Q: An arginine, side by side with another in a loop, marks this site on a putative PIN-family toxin component from a Solirubrobacterales bacterium. The binder is a nanobody, numbered sequentially rather than by an antibody scheme.

Target: MTLRALCDTNVLVSAFIAGGPPSRVIESSIEGRVELVLADPVLGELERVLNLKLGFEPERVRNITALLINISVAQIGAPTQPVEAITGDLDDDVVLACGVNAGVHVIVSGDRRHMLPVREHSGIRIISPQALLAELLGEQ

Starting nanobody: EVKLVESGGGLVQPGGSLRLSCAASGSGADLDLMGWYRQTPGKQRDLVADIDTDGNTRYGDSVKGRFTISRDNTKNTVYLQMNSLKPEDTAVYYCYGQGEFSIEYWGQGTQVTVSS

Predicted structure:
């Protein structure tokens, strides 16, 4: 079974500016070892962070987002229903709702204060990039 | 970019105390979250304590009431006061930091040994 994963904004940003485990998750998606799902709220925040906060040129931002869309297996829109308060952070709760609506197996986050302590929501596991990579190695 | 340097480990008798410190340096050393994890051979690293820039703390269940974490934001330094030490506290203690975009930094580790 190929895992379907939704990455939060910080994982996607880290993949392109810091490397390490987040970038290896993206590489695993390119290789087809994990199925990447994109959420529109996450993609929008990614674009804003890359351009406005990190100063990336618009062309570079477009290349990054085009790559992510191209390798993804699905794209899920923002929730149309009230979002359940789970994490203590509204933006993180939107990410959980997107994961539920998309039927993902895992949500990938490095946020040790709000996201990772949830551990599991509606059958979806909340795991770190490192934990996802360890699972993928074990399923070879 | 960010470098974490631990100090203060060592050998101590049961019931004794140690104080660990960890200083962050480099670009981005004003980390959102700093703290300590510990590891014994063959096991995962377990949270000992962490503290954010506002002073909100979190403790592992086995250390609550015995360990106290604090930080000095002007020095980018976190401290762990370990009191009433037990043999089960023996481990390698790793300084941990999380910066912008949840980027993680780890120290090299310092050995704490609680033994008669």
């Amino acid at each position: 079974m190929t895992l379907r994963a939704l990455c939060d904004t910080n994982v996607l940003v880290s993949a392109f500016i810091a490397g390490g485990p987040p970038s290896r998750v993206i590489e695993s998606s390119i290789e087809g070892r994990v199925e990447l799902v994109l959420a529109d709220p996450v993609l929008g925040e990614l674009e804003r962070v890359l351009n406005l906060k990190l100063g990336f040129e618009p062309e570079r931002v477009r290349n990054i987002t085009a790559l992510l869309i191209n390798i993804s297996v699905a794209q899920i829109g923002a929730p149309t229903q009230p979002v359940e308060a789970i994490t203590g952070d509204l933006d993180d709760d939107v990410v959980l709702a997107c994961g539920v609506n998309a039927g993902v197996h895992v949500i990938v986050s490095g946020d040790r204060r709000h996201m990772l302590p949830v551990r599991e929501h509606s059958g979806i596991r909340i795991i770190s990039p490192q934990a996802l990579l360890a699972e993928l190695l074990g399923e070879q | 970019e960010v470098k974490l340097v631990e100090s203060g480990g060592g050998l101590v008798q049961p019931g004794g105390s140690l104080r660990l410190s960890c200083a962050a340096s480099g670009s981005g050393a004003d980390l959102d979250l700093m703290g300590w994890y510990r590891q014994t051979p063959g096991k995962q690293r377990d949270l000992v304590a962490d503290i954010d820039t506002d002073g909100n703390t979190r403790y592992g269940d086995s250390v609550k009431g015995r360990f106290t974490i604090s930080r000095d934001n002007t020095k980018n330094t976190v401290y762990l006061q370990m009191n009433s030490l037990k043999p089960e506290d023996t481990a390698v203690y790793y300084c941990y930091g999380q910066g912008e975009f949840s980027i993680e930094y780890w120290g090299q580790g310092t050995q704490v040994t609680v033994s008669s």

How do they meet?

A: Every structure and binding verdict here comes from computation, not experiment. The target's loop presents Arg112 and Arg113 to side chains from all the binder's CDRs and its framework. CDR3 also reaches the target's helices, including a hydrophobic patch of Val13, Ile17, Val49 and Leu54.

Q: What does p.Glu104Leu do in CDR3?

A: It brings a large predicted loss. Glutamate forms a salt bridge with the target's Arg112 and a hydrogen bond with its Gln130. Leucine can make neither, which may be why the mutant has no reliable docking position.

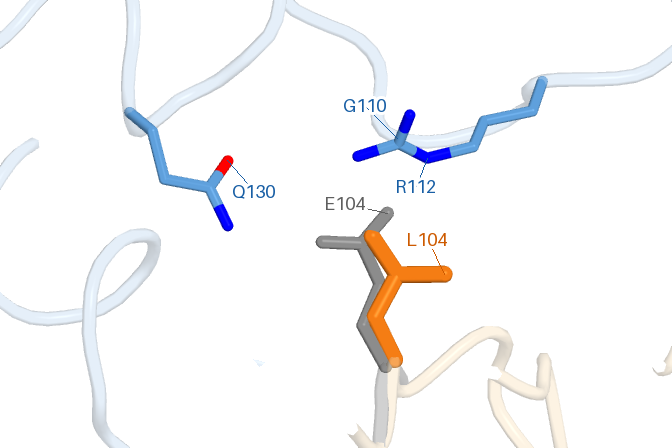
The p.Glu104Leu site near Gly110, Arg112 and Gln130, with the old side chain gray, the new one orange and target residues blue. The close-ups each come from a single predicted structure, whose polar contacts are dashed; a bond that most other predictions lack is treated as absent in the text.

Q: And p.Glu100Gly, in the same loop?

A: This mutant is predicted to bind far worse. The salt bridge to the target's Lys53 goes, and the complex cannot be modelled with confidence. Lost charge and a more flexible backbone could both contribute.

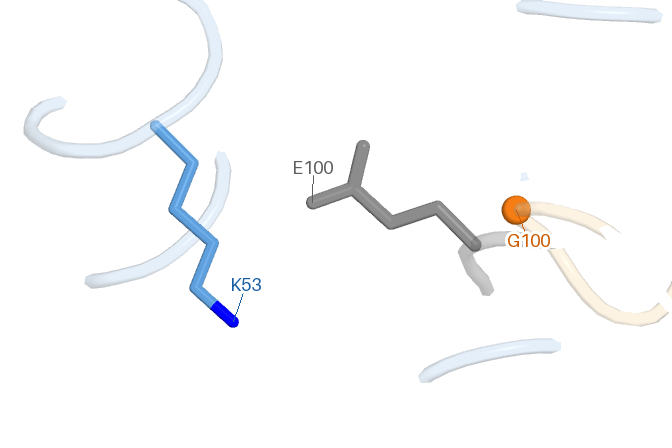
The p.Glu100Gly site with the target's Lys53.

Q: How does p.Tyr96Met fare, at the base of CDR3?

A: It outperforms the start in silico and becomes the best design so far. Tyrosine both hydrogen-bonds to the target's Arg112 and lies against it. Methionine keeps only the packing, while the binder's Gln98 now also rests on that arginine. A slimmer, flexible side chain may let these neighbors fit more snugly.

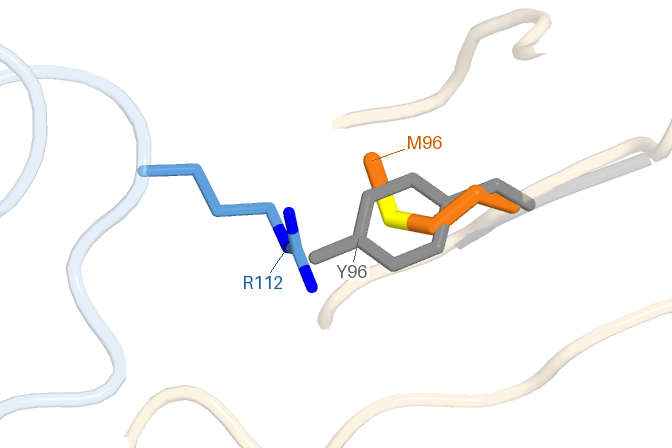
The p.Tyr96Met site with the target's Arg112.

Q: With Met96 in place, what about p.Arg58Tyr in CDR2?

A: The mutant is far inferior by the score. The binder's Arg58 hydrogen-bonds to the backbone of the target's Arg112 and lies against Arg113, despite their like charges. Tyrosine loses the bond and only grazes Arg113.

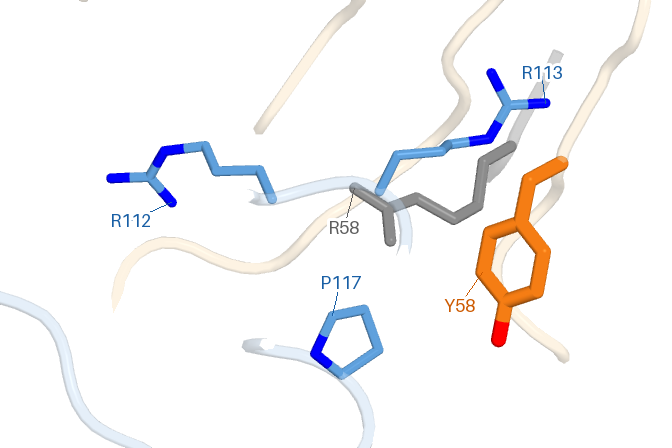
The p.Arg58Tyr site with the target's Arg112, Arg113 and Pro117.

Q: What if the charge is reversed, with p.Arg58Asp?

A: A large predicted loss follows. Aspartate forms a salt bridge with the target's Arg112, but the nanobody shifts. Its Leu33 and Asp50 leave Arg113 for Arg112, its Tyr37 stops packing against Arg112, and its Gln44 meets the target's Ala134. The new charge pair apparently cannot repay the disruption.

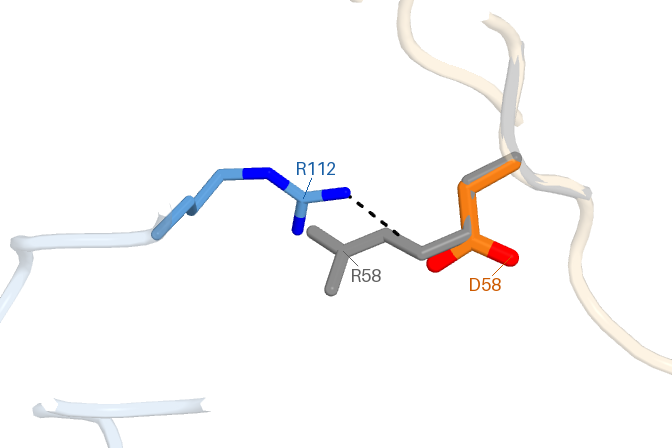
The p.Arg58Asp site with the target's Arg112.

Q: What comes of p.Asp50Ser, also in CDR2?

A: It underperforms badly in silico. Neutral serine cannot keep aspartate's salt bridge to the target's Arg113, and no dependable binding arrangement emerges, suggesting that this pairing helps position the nanobody.

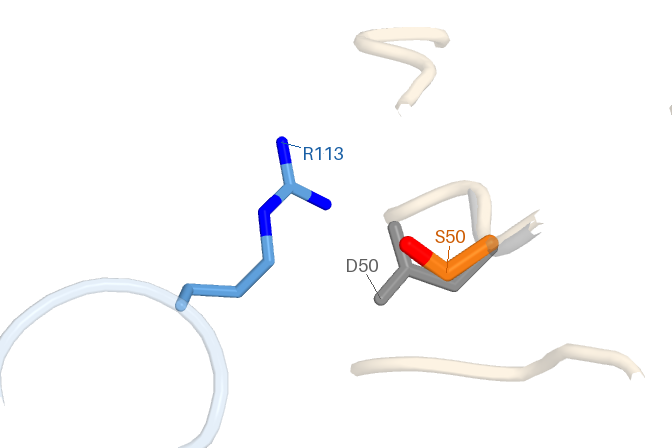
The p.Asp50Ser site with the target's Arg113.

Q: How about p.Arg58Trp?

A: Tryptophan is predicted to bind much worse, and the mutant's placement is uncertain. Taken with tyrosine and aspartate, this suggests that arginine's reach and its hydrogen bond to the target's backbone outweigh the nearby like charge.

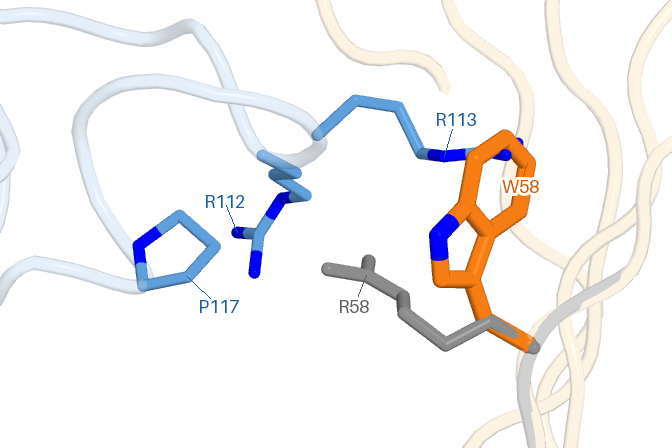
The p.Arg58Trp site with the target's Arg112, Arg113 and Pro117.

Q: What happens with p.Phe101Tyr in CDR3?

A: The prediction is essentially unchanged, so phenylalanine stays. Either ring nestles against the target's Asn10, Val13, Ile17, Val49 and Leu54, with a backbone hydrogen bond to Ser14. The added hydroxyl seems tolerated but gains no new contact.

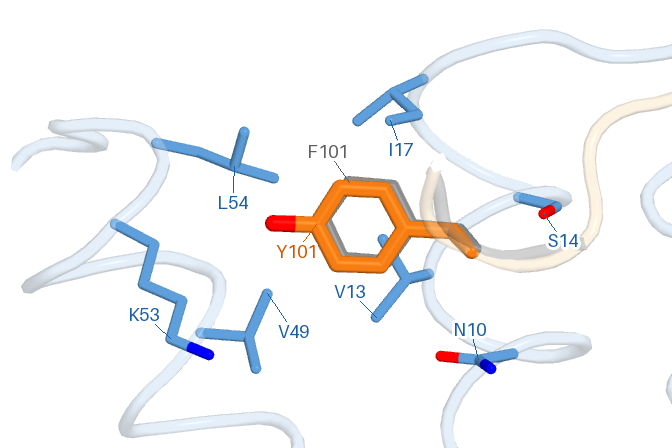
The p.Phe101Tyr site with the target's Asn10, Val13, Ser14, Ile17, Val49, Lys53 and Leu54.

Q: And p.Asp52Tyr in CDR2?

A: It is inferior by the score. A salt bridge with the target's Arg113 becomes simple packing. The binder's Asp32 and Asp54 now pair with that arginine, but Asp50 lets go of it, Leu33 moves to Arg112, and Tyr37 loses its packing there. The substitute pairings seem to fit less well than the originals.

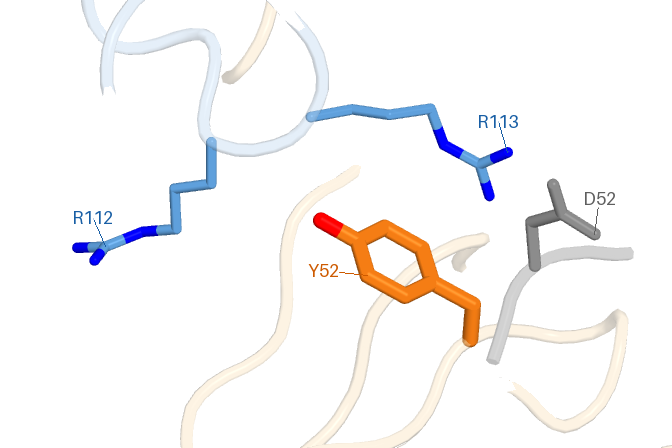
The p.Asp52Tyr site with the target's Arg112 and Arg113.

Q: What does p.Glu104Gly give?

A: A predicted loss. The salt bridge to the target's Arg112 disappears, and glycine makes no lasting contact. The binder's Gln98 moves its hydrogen bond from the backbone of Gly110 to that of Arg112, and its Ser102 meets Asp111. As with leucine, the missing acid is the likely cost.

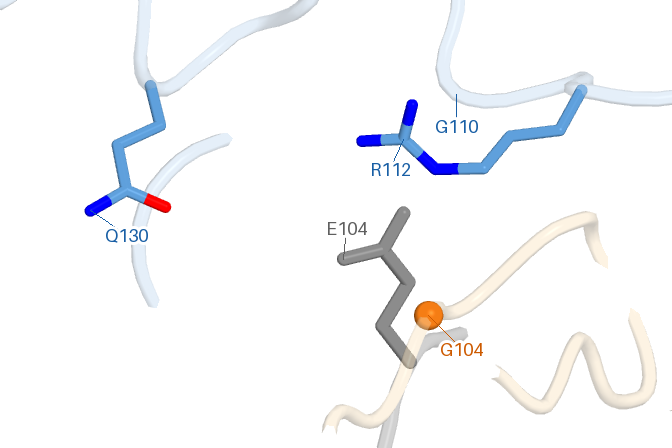
The p.Glu104Gly site with the target's Gly110, Arg112 and Gln130.

Q: What about p.Met96Asp?

A: It underperforms methionine in silico. Packing against the target's Arg112 gives way to a salt bridge, and the binder's Asp50 switches from Arg113 to Arg112. The added charge may unsettle the existing network, so an acid beside an arginine is not automatically useful.

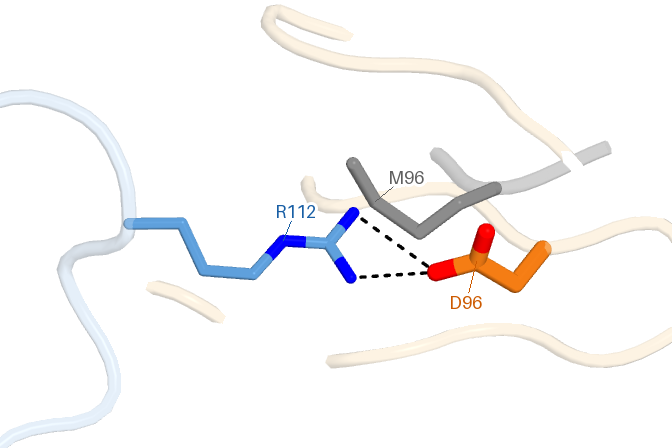
The p.Met96Asp site with the target's Arg112.

Q: How does p.Asn56Asp do in CDR2?

A: It is predicted to bind better and joins Met96 in the best design so far. In the preceding design, Asn56 only brushes the target's Arg113. Aspartate restores a backbone hydrogen bond with it that the starting nanobody has. Negative charge near the arginine may help too, though no salt bridge appears.

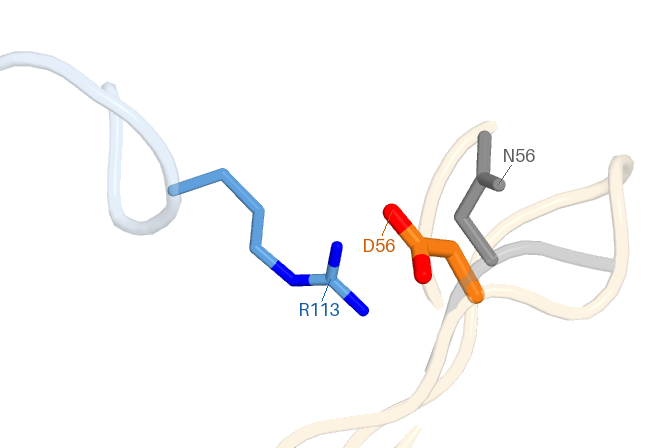
The p.Asn56Asp site with the target's Arg113.

Q: And p.Ile51Leu, in the same loop?

A: The result is a predicted loss, so isoleucine stays. Both residues make only glancing contact with the target's Arg113, which leaves the difference unexplained. Isoleucine's branching may better support the neighboring Asp50 and Asp52.

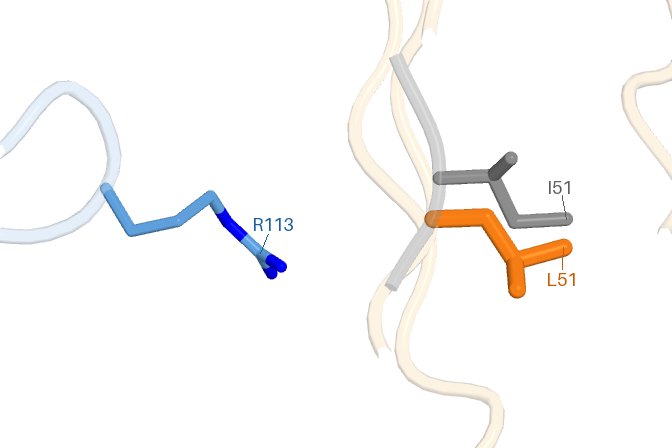
The p.Ile51Leu site with the target's Arg113.

Q: What does p.Gly99Ala do in CDR3?

A: This replacement is superior by the score and is carried forward. Neither residue touches the target consistently, so contacts offer no explanation. Alanine restricts the backbone more than glycine and might steady the loop bearing Glu100 and Phe101.

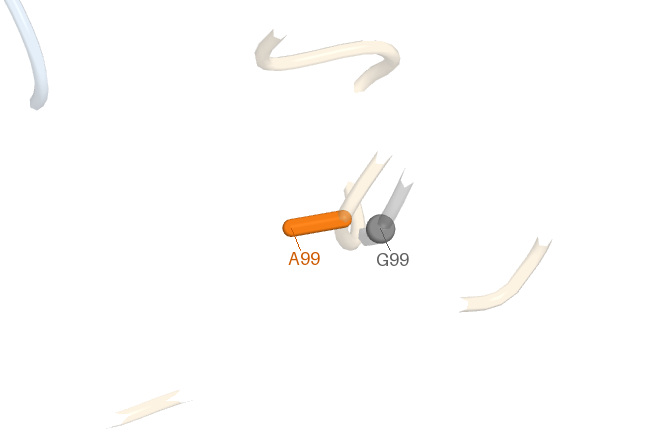
The p.Gly99Ala site, with no target residue near enough to draw.

Q: What about p.Asp50Glu?

A: It is predicted to bind far worse, so aspartate stays. The longer acid pairs with the target's Arg112 instead of Arg113, and the binder's Arg58 loses its packing against Arg113. Together with serine, this suggests that the position needs both the charge and the shorter reach.

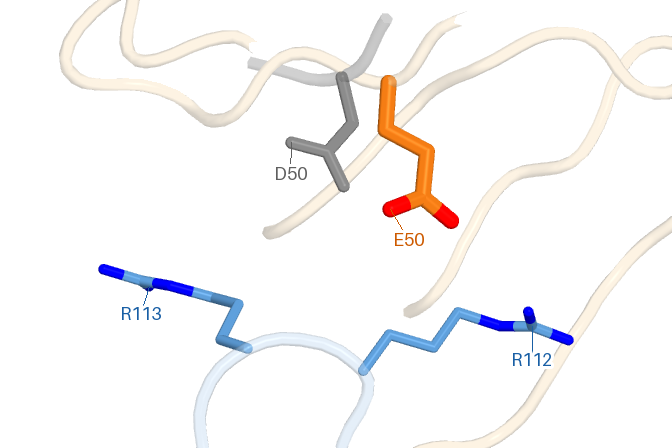
The p.Asp50Glu site with the target's Arg112 and Arg113.

Q: Which design comes out best overall?

A: The one carrying p.Asn56Asp + p.Tyr96Met + p.Gly99Ala. It is predicted to bind far better than the start, with moderate confidence in the modelled interface.

Final nanobody: EVKLVESGGGLVQPGGSLRLSCAASGSGADLDLMGWYRQTPGKQRDLVADIDTDGDTRYGDSVKGRFTISRDNTKNTVYLQMNSLKPEDTAVYYCMGQAEFSIEYWGQGTQVTVSS

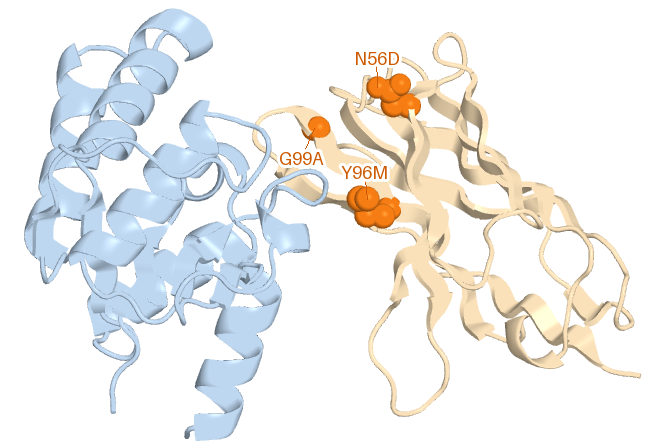
The whole final complex, with the target pale blue, the binder pale orange and the side chains that differ from the start as orange spheres.

Q: What does this target want from a binder?

A: The predictions favor a distinct set of partners for each arginine. The target's Arg113 takes short acids at binder positions 50 and 52, supported by Asp56. Its Arg112 takes Glu104 for charge, Met96 for packing, Tyr37 for a hydrogen bond and Arg58 to bond with its backbone. Along the helices, they favor Glu100 opposite the target's Lys53 and an aromatic ring, phenylalanine or tyrosine, at binder position 101 on the hydrophobic patch. Ile51 and Ala99 are preferred despite little or no direct contact.

The predictions argue against removing the acids at 50, 52, 100 or 104, lengthening Asp50, or putting an aromatic ring at 58. They also disfavor new acids at 58 or 96, which pair with Arg112 but cost Arg113 its salt bridge with Asp50.